Molecular recognition of a DUF4160 protein by a helical minibinder

The target was a DUF4160 domain-containing protein from Longimicrobium sp., possibly a single domain of it, and the starting design was a 93-residue minibinder.

Target sequence: MPVIIREGSWRIWIHTDDHGRPHVHVYRRGARAKILLPTAGAPAGVLSRRAMTDRDAVAAVALVEVYAEELMSAWRRIHGLSETD

Starting design: MRLRRARRIYKRYARRLVRIAGGSKDHVRLARKTGRKIRRARSMARIIRLARRFAVRVLLIFRLRSPGEKKKGREIARLGREMLRELKAVARE

Here is the predicted structure of the unmutated complex.
Amino acid sequence: MPVIIREGSWRIWIHTDDHGRPHVHVYRRGARAKILLPTAGAPAGVLSRRAMTDRDAVAAVALVEVYAEELMSAWRRIHGLSETD
Amino acid sequence: MRLRRARRIYKRYARRLVRIAGGSKDHVRLARKTGRKIRRARSMARIIRLARRFAVRVLLIFRLRSPGEKKKGREIARLGREMLRELKAVARE
Repeated sequence: MPVIIREGSWRIWIHTDDHGRPHVHVYRRGARAKILLPTAGAPAGVLSRRAMTDRDAVAAVALVEVYAEELMSAWRRIHGLSETD
Repeated sequence: MRLRRARRIYKRYARRLVRIAGGSKDHVRLARKTGRKIRRARSMARIIRLARRFAVRVLLIFRLRSPGEKKKGREIARLGREMLRELKAVARE
């Protein structure tokens, strides 16, 4: 089961076939977004969103930033240690 | 007792978070409401959930009110994560 975090009506998943920069999928009632995890020197940001208001996007980014350590740990676990390429 | 230490950790970080966010009535009220719930909490898991929700909401309110203050927003997020790290460390003792 890929659901990593449930927070109220929010759900956060890490997909096993994703690659590239660490990111998560955030869902709320039919709204969805791909959000980059924050890294050194780069804050979290929205890669894409669908059916999500500006306010919900700000909330989703805030959620990911506060959960960032758990989410990055889960990303590494799911995708293994960092890839050479 | 771990619960008492956790409540002290929350109070210390809540004061800092509200101050950095500008001390608005909304942030002060949120900190106090969360604090009342944390005082009633009977488990570390509930304290951590409540503190996490607080950190998310402080950051959300701040970014909606002050979207141009990117550095302060990042600092609020970092302090929220630091608070949660300390609470989780207490829970593992």

All structures and outcomes described here were computational predictions, and none was measured.

The binder laid its third and fourth helices against a largely helical stretch of the target. From helix 3, A55, V56, L59, L60 and L64 covered a mostly nonpolar strip formed by target V58, A59, A62, L63 and V66, with target R55 at one end. The binder's R52, R53 and R63 formed salt bridges with target E70, E7 and E65, respectively. From helix 4, A77 and R81 met target E65, while R85 and K88 paired with target E69 and E70. All mutations were made in the binder, each time on the running best.

1. The first trial combined L59->M and R81->H. L59 had rested on target A62, while R81 had hydrogen-bonded to the backbone of target E65 and lain against V66. The mutations were predicted to weaken binding greatly. No reliable bound arrangement emerged. Histidine is shorter than arginine and mostly neutral, so it may have missed the backbone bond, although the methionine could also have contributed.

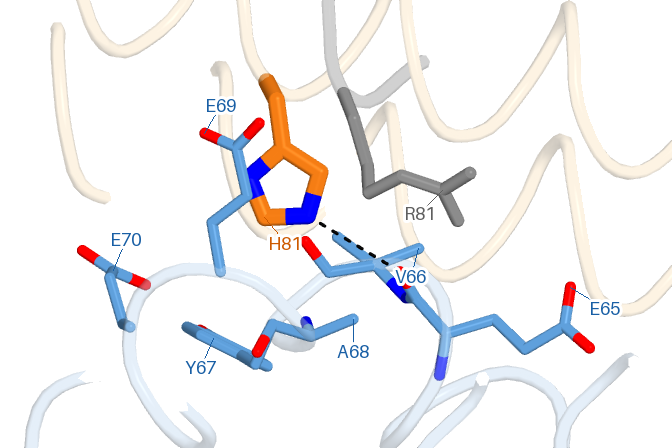
R81->H near target E65, V66 and E69, with the old side chain in gray, the new one in orange and target residues in blue. Only one of the repeated predictions is pictured each time, with dashes for its possible hydrogen bonds; a bond that most other predictions lack is treated as absent in the text.

2. R4->A changed a helix 1 residue with no lasting target contact, and R63->I replaced a salt-bridge partner of target E65. Predicted binding after these mutations was reduced. I63 touched target V58, and the binder's R81 took up a salt bridge with E65. The new contacts apparently did not repay the loss of the original charge pair.

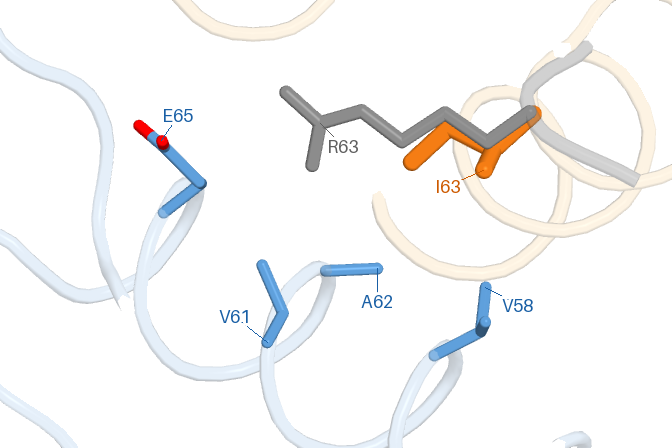
R63->I with target V58, A62 and E65.

3. L60->A shortened a side chain lying on target V58 and A59, and R85->Q neutralized the partner of target E69. Modelled binding by the variant trailed that of the running best. A60 reached only A59, and Q85 held E69 through a hydrogen bond. Less buried surface and the missing charge were both plausible costs.

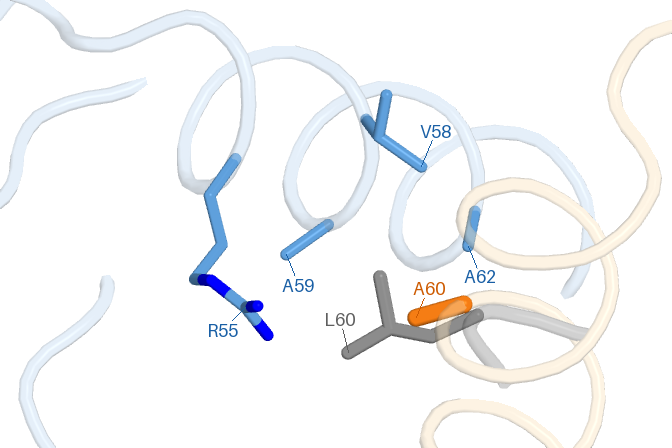
L60->A with target V58 and A59.

4. R52->I replaced an arginine that lay against target Y67 and paired with E70, while L60->F altered the residue over target V58 and A59. The pair was predicted to improve binding, and the variant became the running best. I52 kept Y67 but gave up the salt bridge. F60 retained both neighbors and added target R55, and the binder's R81 settled against target E65. The broad ring probably covered the nonpolar strip more fully, though its effect was not isolated.

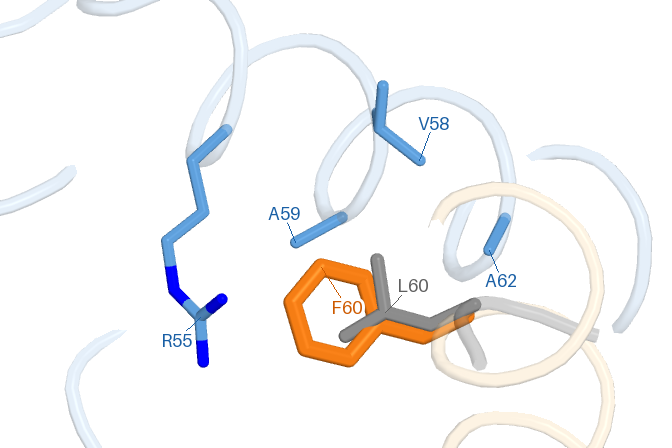
L60->F with target R55, V58 and A59.

5. R53->N removed the charge paired with target E7, and A77->R lengthened a small residue lying against target E65. Computed binding after these mutations fell sharply. The variant could not be placed on the target with confidence. Asparagine cannot form a salt bridge, and arginine may have been too bulky for position 77 despite the acid nearby.

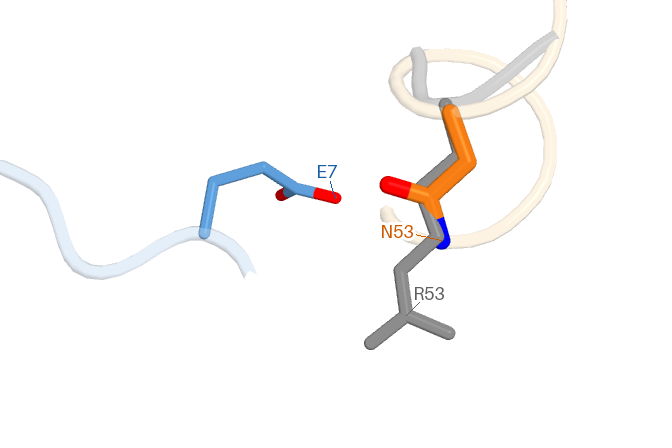
R53->N near target E7, overlaid on the earlier design's pose.

6. A55->S added a hydroxyl beside target V66, and R85->M replaced the arginine paired with target E69. Predicted binding fell far behind that of the running best. S55 still met V66, but M85 only grazed E69, and the binder's R81 lost a contact with that glutamate too. A loosened hold on E69, a polar group against a valine, or both could have been responsible.

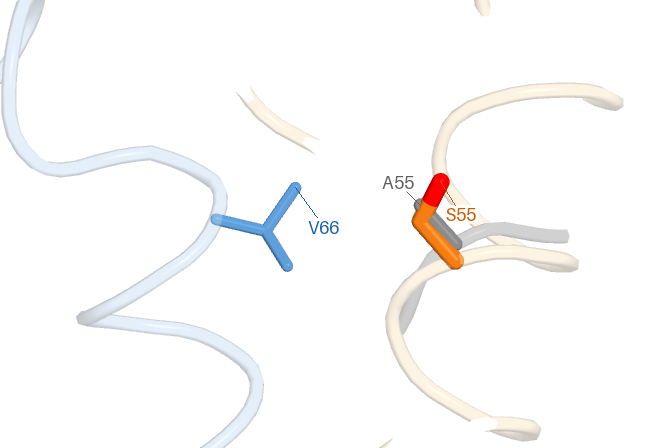
A55->S with target V66.

7. The next mutations were R81->K and L84->M. R81 had bonded to the backbone of target E65 and lain along E65, V66 and E69, whereas L84 had only brushed target V66 and E70. Together they were expected to weaken binding severely. The complex had no dependable model. Lysine keeps the charge but lacks arginine's flat, branched set of hydrogen-bond donors, so charge alone may not have sufficed.

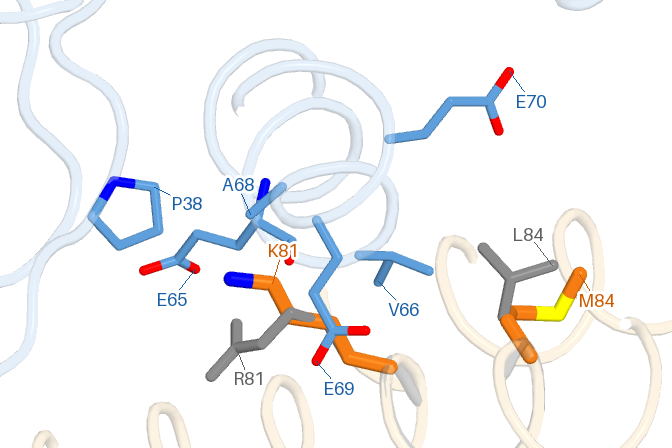
R81->K and L84->M near target E65, V66, E69 and E70, overlaid on the earlier design's pose.

8. L64->I reshaped a residue touching target R55 and V58, and R81->W put an indole in place of the arginine bonded to the target E65 backbone. Modelled binding after these mutations was greatly reduced. No convincing placement was found. A rigid, uncharged ring seemed a poor match for this acidic patch, and isoleucine's branching near the backbone may have added to the difficulty.

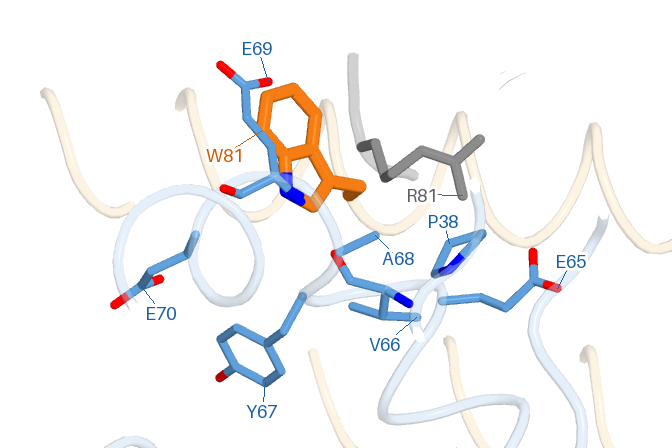
R81->W with target E65, V66 and E69.

9. R53->L and R81->Y replaced the arginines that engaged target E7 and the target E65 backbone, respectively. The variant's predicted binding trailed the running best by a wide margin. Its position on the target was left uncertain. Losing two positive charges opposite an acidic surface offered a likely explanation.

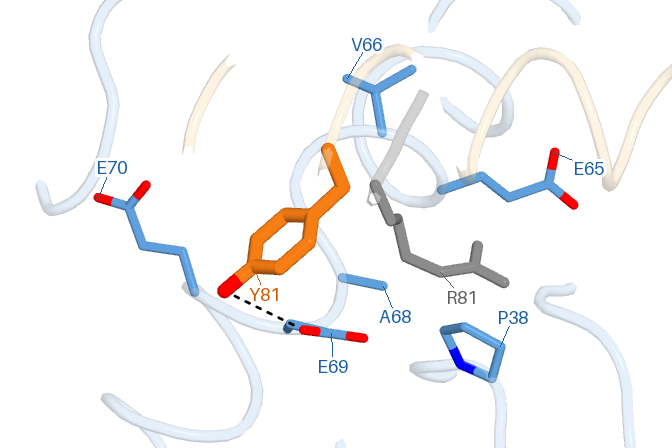
R81->Y with target E65, V66 and E69.

10. A77->S altered the alanine against target E65, and K88->W replaced the lysine paired with target E70. These mutations were computed to weaken binding substantially. No trustworthy complex resulted. Tryptophan could not have kept the salt bridge, which left it unclear whether the modest change to serine carried a cost of its own.

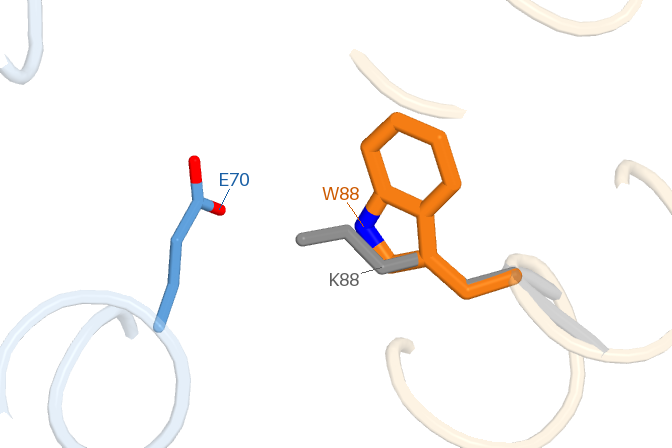
K88->W near target E70, overlaid on the earlier design's pose.

11. I52->R restored the original residue where isoleucine had touched target Y67, and V56->I added a carbon to a side chain resting on target A62, L63 and V66. Predicted binding after these mutations was improved, and the variant became the running best, with F60 retained. R52 kept Y67 and regained the salt bridge with target E70. I56 left A62, held L63 and V66, and reached target E7 and Y67, while the binder's R81 lost some packing against target E65. The recovered charge pair and the wider reach of I56 may both have helped.

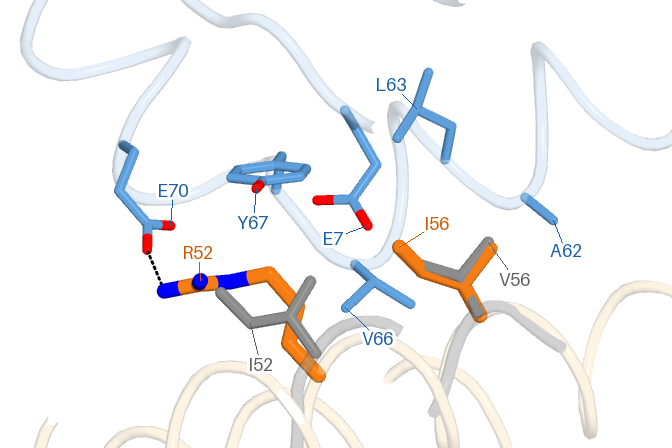
V56->I and I52->R with target E7, L63, V66, Y67 and E70.

12. R74->S shortened a residue that just skimmed target P43, and E86->K reversed a charge with no persistent target contact. Modelled binding by the variant resembled that of the running best, which was kept. Neither new residue held on to the target, suggesting that both positions lay outside the working interface.

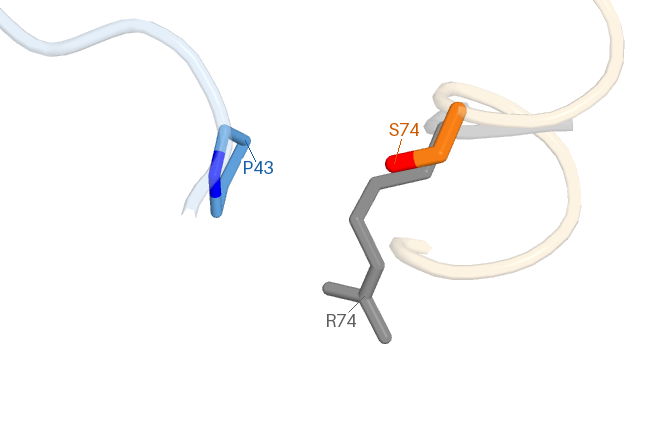
R74->S near target P43.

13. A55->W and A77->N enlarged the alanines facing target V66 and E65, respectively. The pair was predicted to weaken binding greatly. W55 touched V66 and N77 hydrogen-bonded to E65, while the binder's R52 and L59 gained contacts with V66 and E65, respectively. However, I56 lost target L63 and Y67, and R81 lost its bond to the target backbone. The added bulk probably shifted the helices out of their close fit.

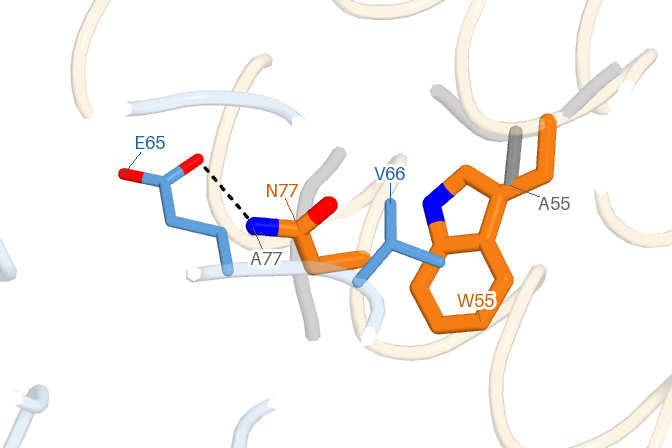
A55->W and A77->N with target V66 and E65.

14. R52->F replaced the residue engaging target Y67 and E70. It came with R81->M, where the arginine by then touched target V66 and held E65 through both a backbone bond and a salt bridge. Computed binding after these mutations dropped steeply. The binder found no well-defined seat. Since a design with uncharged I52 had fared well in trial 4, the loss of R81 was the stronger suspect.

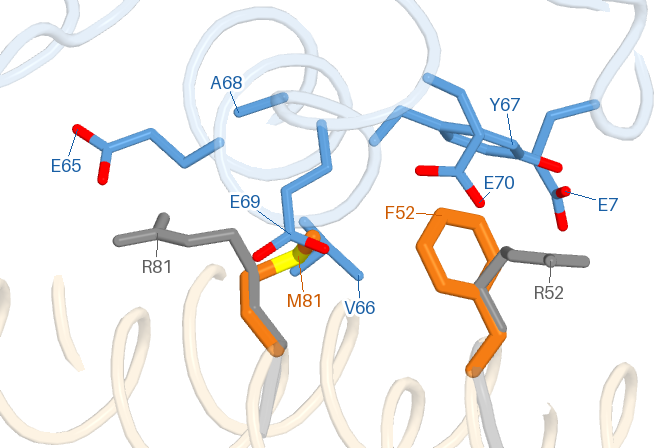
R52->F and R81->M near target E65, V66, Y67 and E70, overlaid on the earlier design's pose.

15. R81->Y and R85->N replaced the helix 4 arginines paired with target E65 and E69. Predicted binding by this variant lagged far behind the running best. No credible docking was obtained. Both new side chains can form hydrogen bonds, but neither could offset a glutamate's charge, which probably deprived this helix of much of its grip.

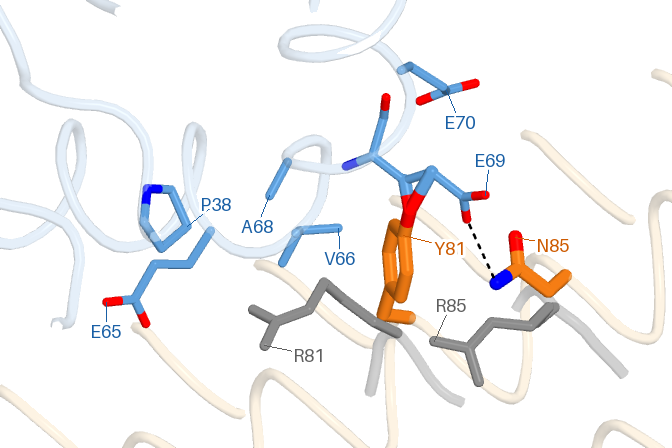
R81->Y and R85->N with target E65, V66 and E69.

16. L59->R put a charge where leucine had covered target A62, and R81->E reversed the charge paired with target E65. The mutations were expected to weaken binding severely. The bound geometry remained unresolved. Glutamate would probably have been repelled by the target's acids, and arginine would have been costly to bury against an alanine.

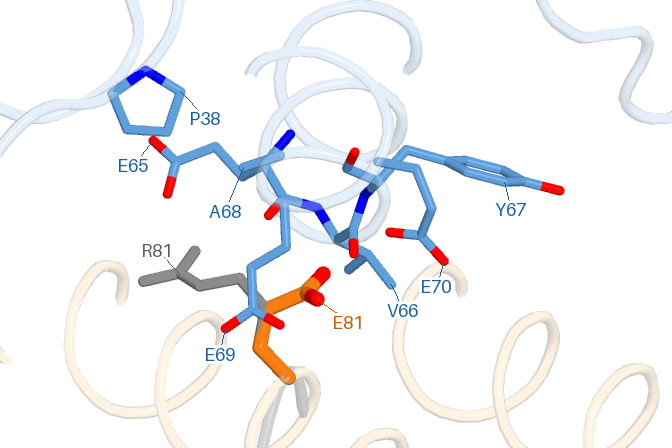
R81->E near target E65 and E69, overlaid on the earlier design's pose.

17. I56->W enlarged the residue touching target E7, L63, V66 and Y67, and R85->Y replaced the partner of target E69. Modelled binding after these mutations was reduced. W56 gave up Y67 but added target W10, A62 and a hydrogen bond to the backbone of target A59, and the binder's R52 gained target V66. Y85 made no stable contact. The tryptophan appeared to find room, so losing E69 may have been the main cost.

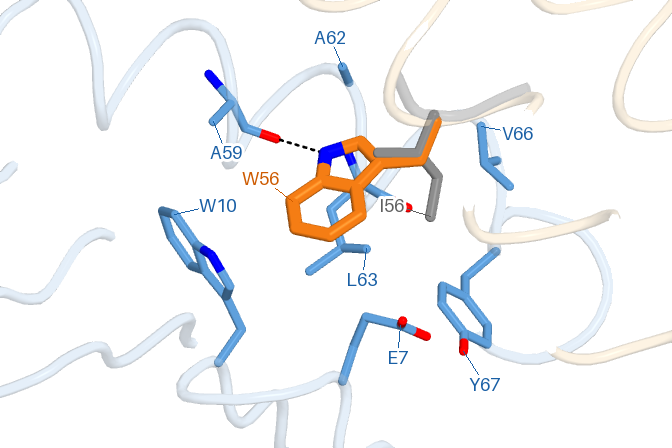
I56->W with target E7, W10, A59, A62, L63 and V66.

18. R52->K changed the basic residue at target Y67 and E70, and R85->Y again replaced the partner of target E69. The variant's predicted binding fell well short of the running best. K52 preserved both contacts, while Y85 once more failed to engage the target. The missing salt bridge probably mattered. The drop exceeded that in trial 17, hinting that W56 had partly compensated there or that lysine imperfectly mimicked arginine here.

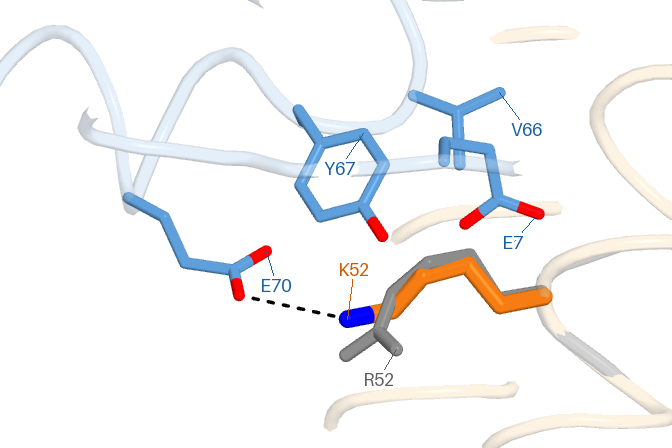
R52->K with target Y67 and E70.

19. R74->E and A77->D introduced acids where the old residues had grazed target P43 and rested on target E65, respectively. They were predicted to weaken binding greatly. No reliable complex was modelled. Position 74 had tolerated serine, so the likelier cause was aspartate crowding and repelling E65.

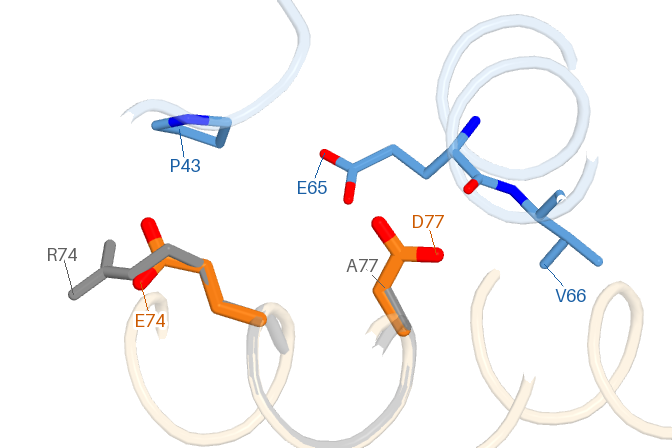
A77->D and R74->E near target E65 and P43, overlaid on the earlier design's pose.

The overall best design came from trial 11. It differed from the start only by V56->I and L60->F, had a confidently modelled interface, and was predicted to bind far better.

Final design: MRLRRARRIYKRYARRLVRIAGGSKDHVRLARKTGRKIRRARSMARIIRLARRFAIRVLFIFRLRSPGEKKKGREIARLGREMLRELKAVARE

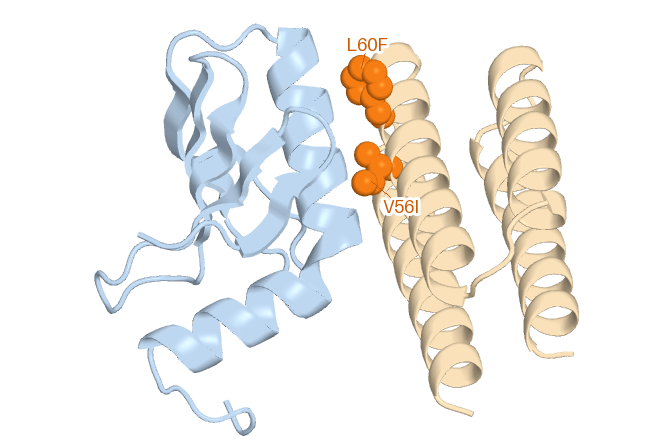
The final complex, with the target in pale blue, the binder in pale orange and side chains differing from the start as orange spheres.

For this target, the predictions favored a well-filled nonpolar center bordered by positive charges. On the binder, I56 covered target L63, V66 and Y67, F60 spanned target R55, V58 and A59, and L59 and L64 completed the strip. Alanine was favored at binder positions 55 and 77, where the helices appeared to pass close to target V66 and E65.

Around that center, the favored pairings were binder R52 and K88 with target E70, R53 with E7, R63 and R81 with E65, and R85 with E69. The evidence was strongest for R81, which also bonded to the target backbone: every variant replacing it, even with lysine, lost a dependable pose. Every variant lacking R85 also fared worse, whereas position 52 was more forgiving. Because mutations came in pairs, these individual assignments remained inferences. The predictions argued against removing the helix 4 charges that met the target, placing acids opposite its glutamates, enlarging the two alanines or shrinking residue 60.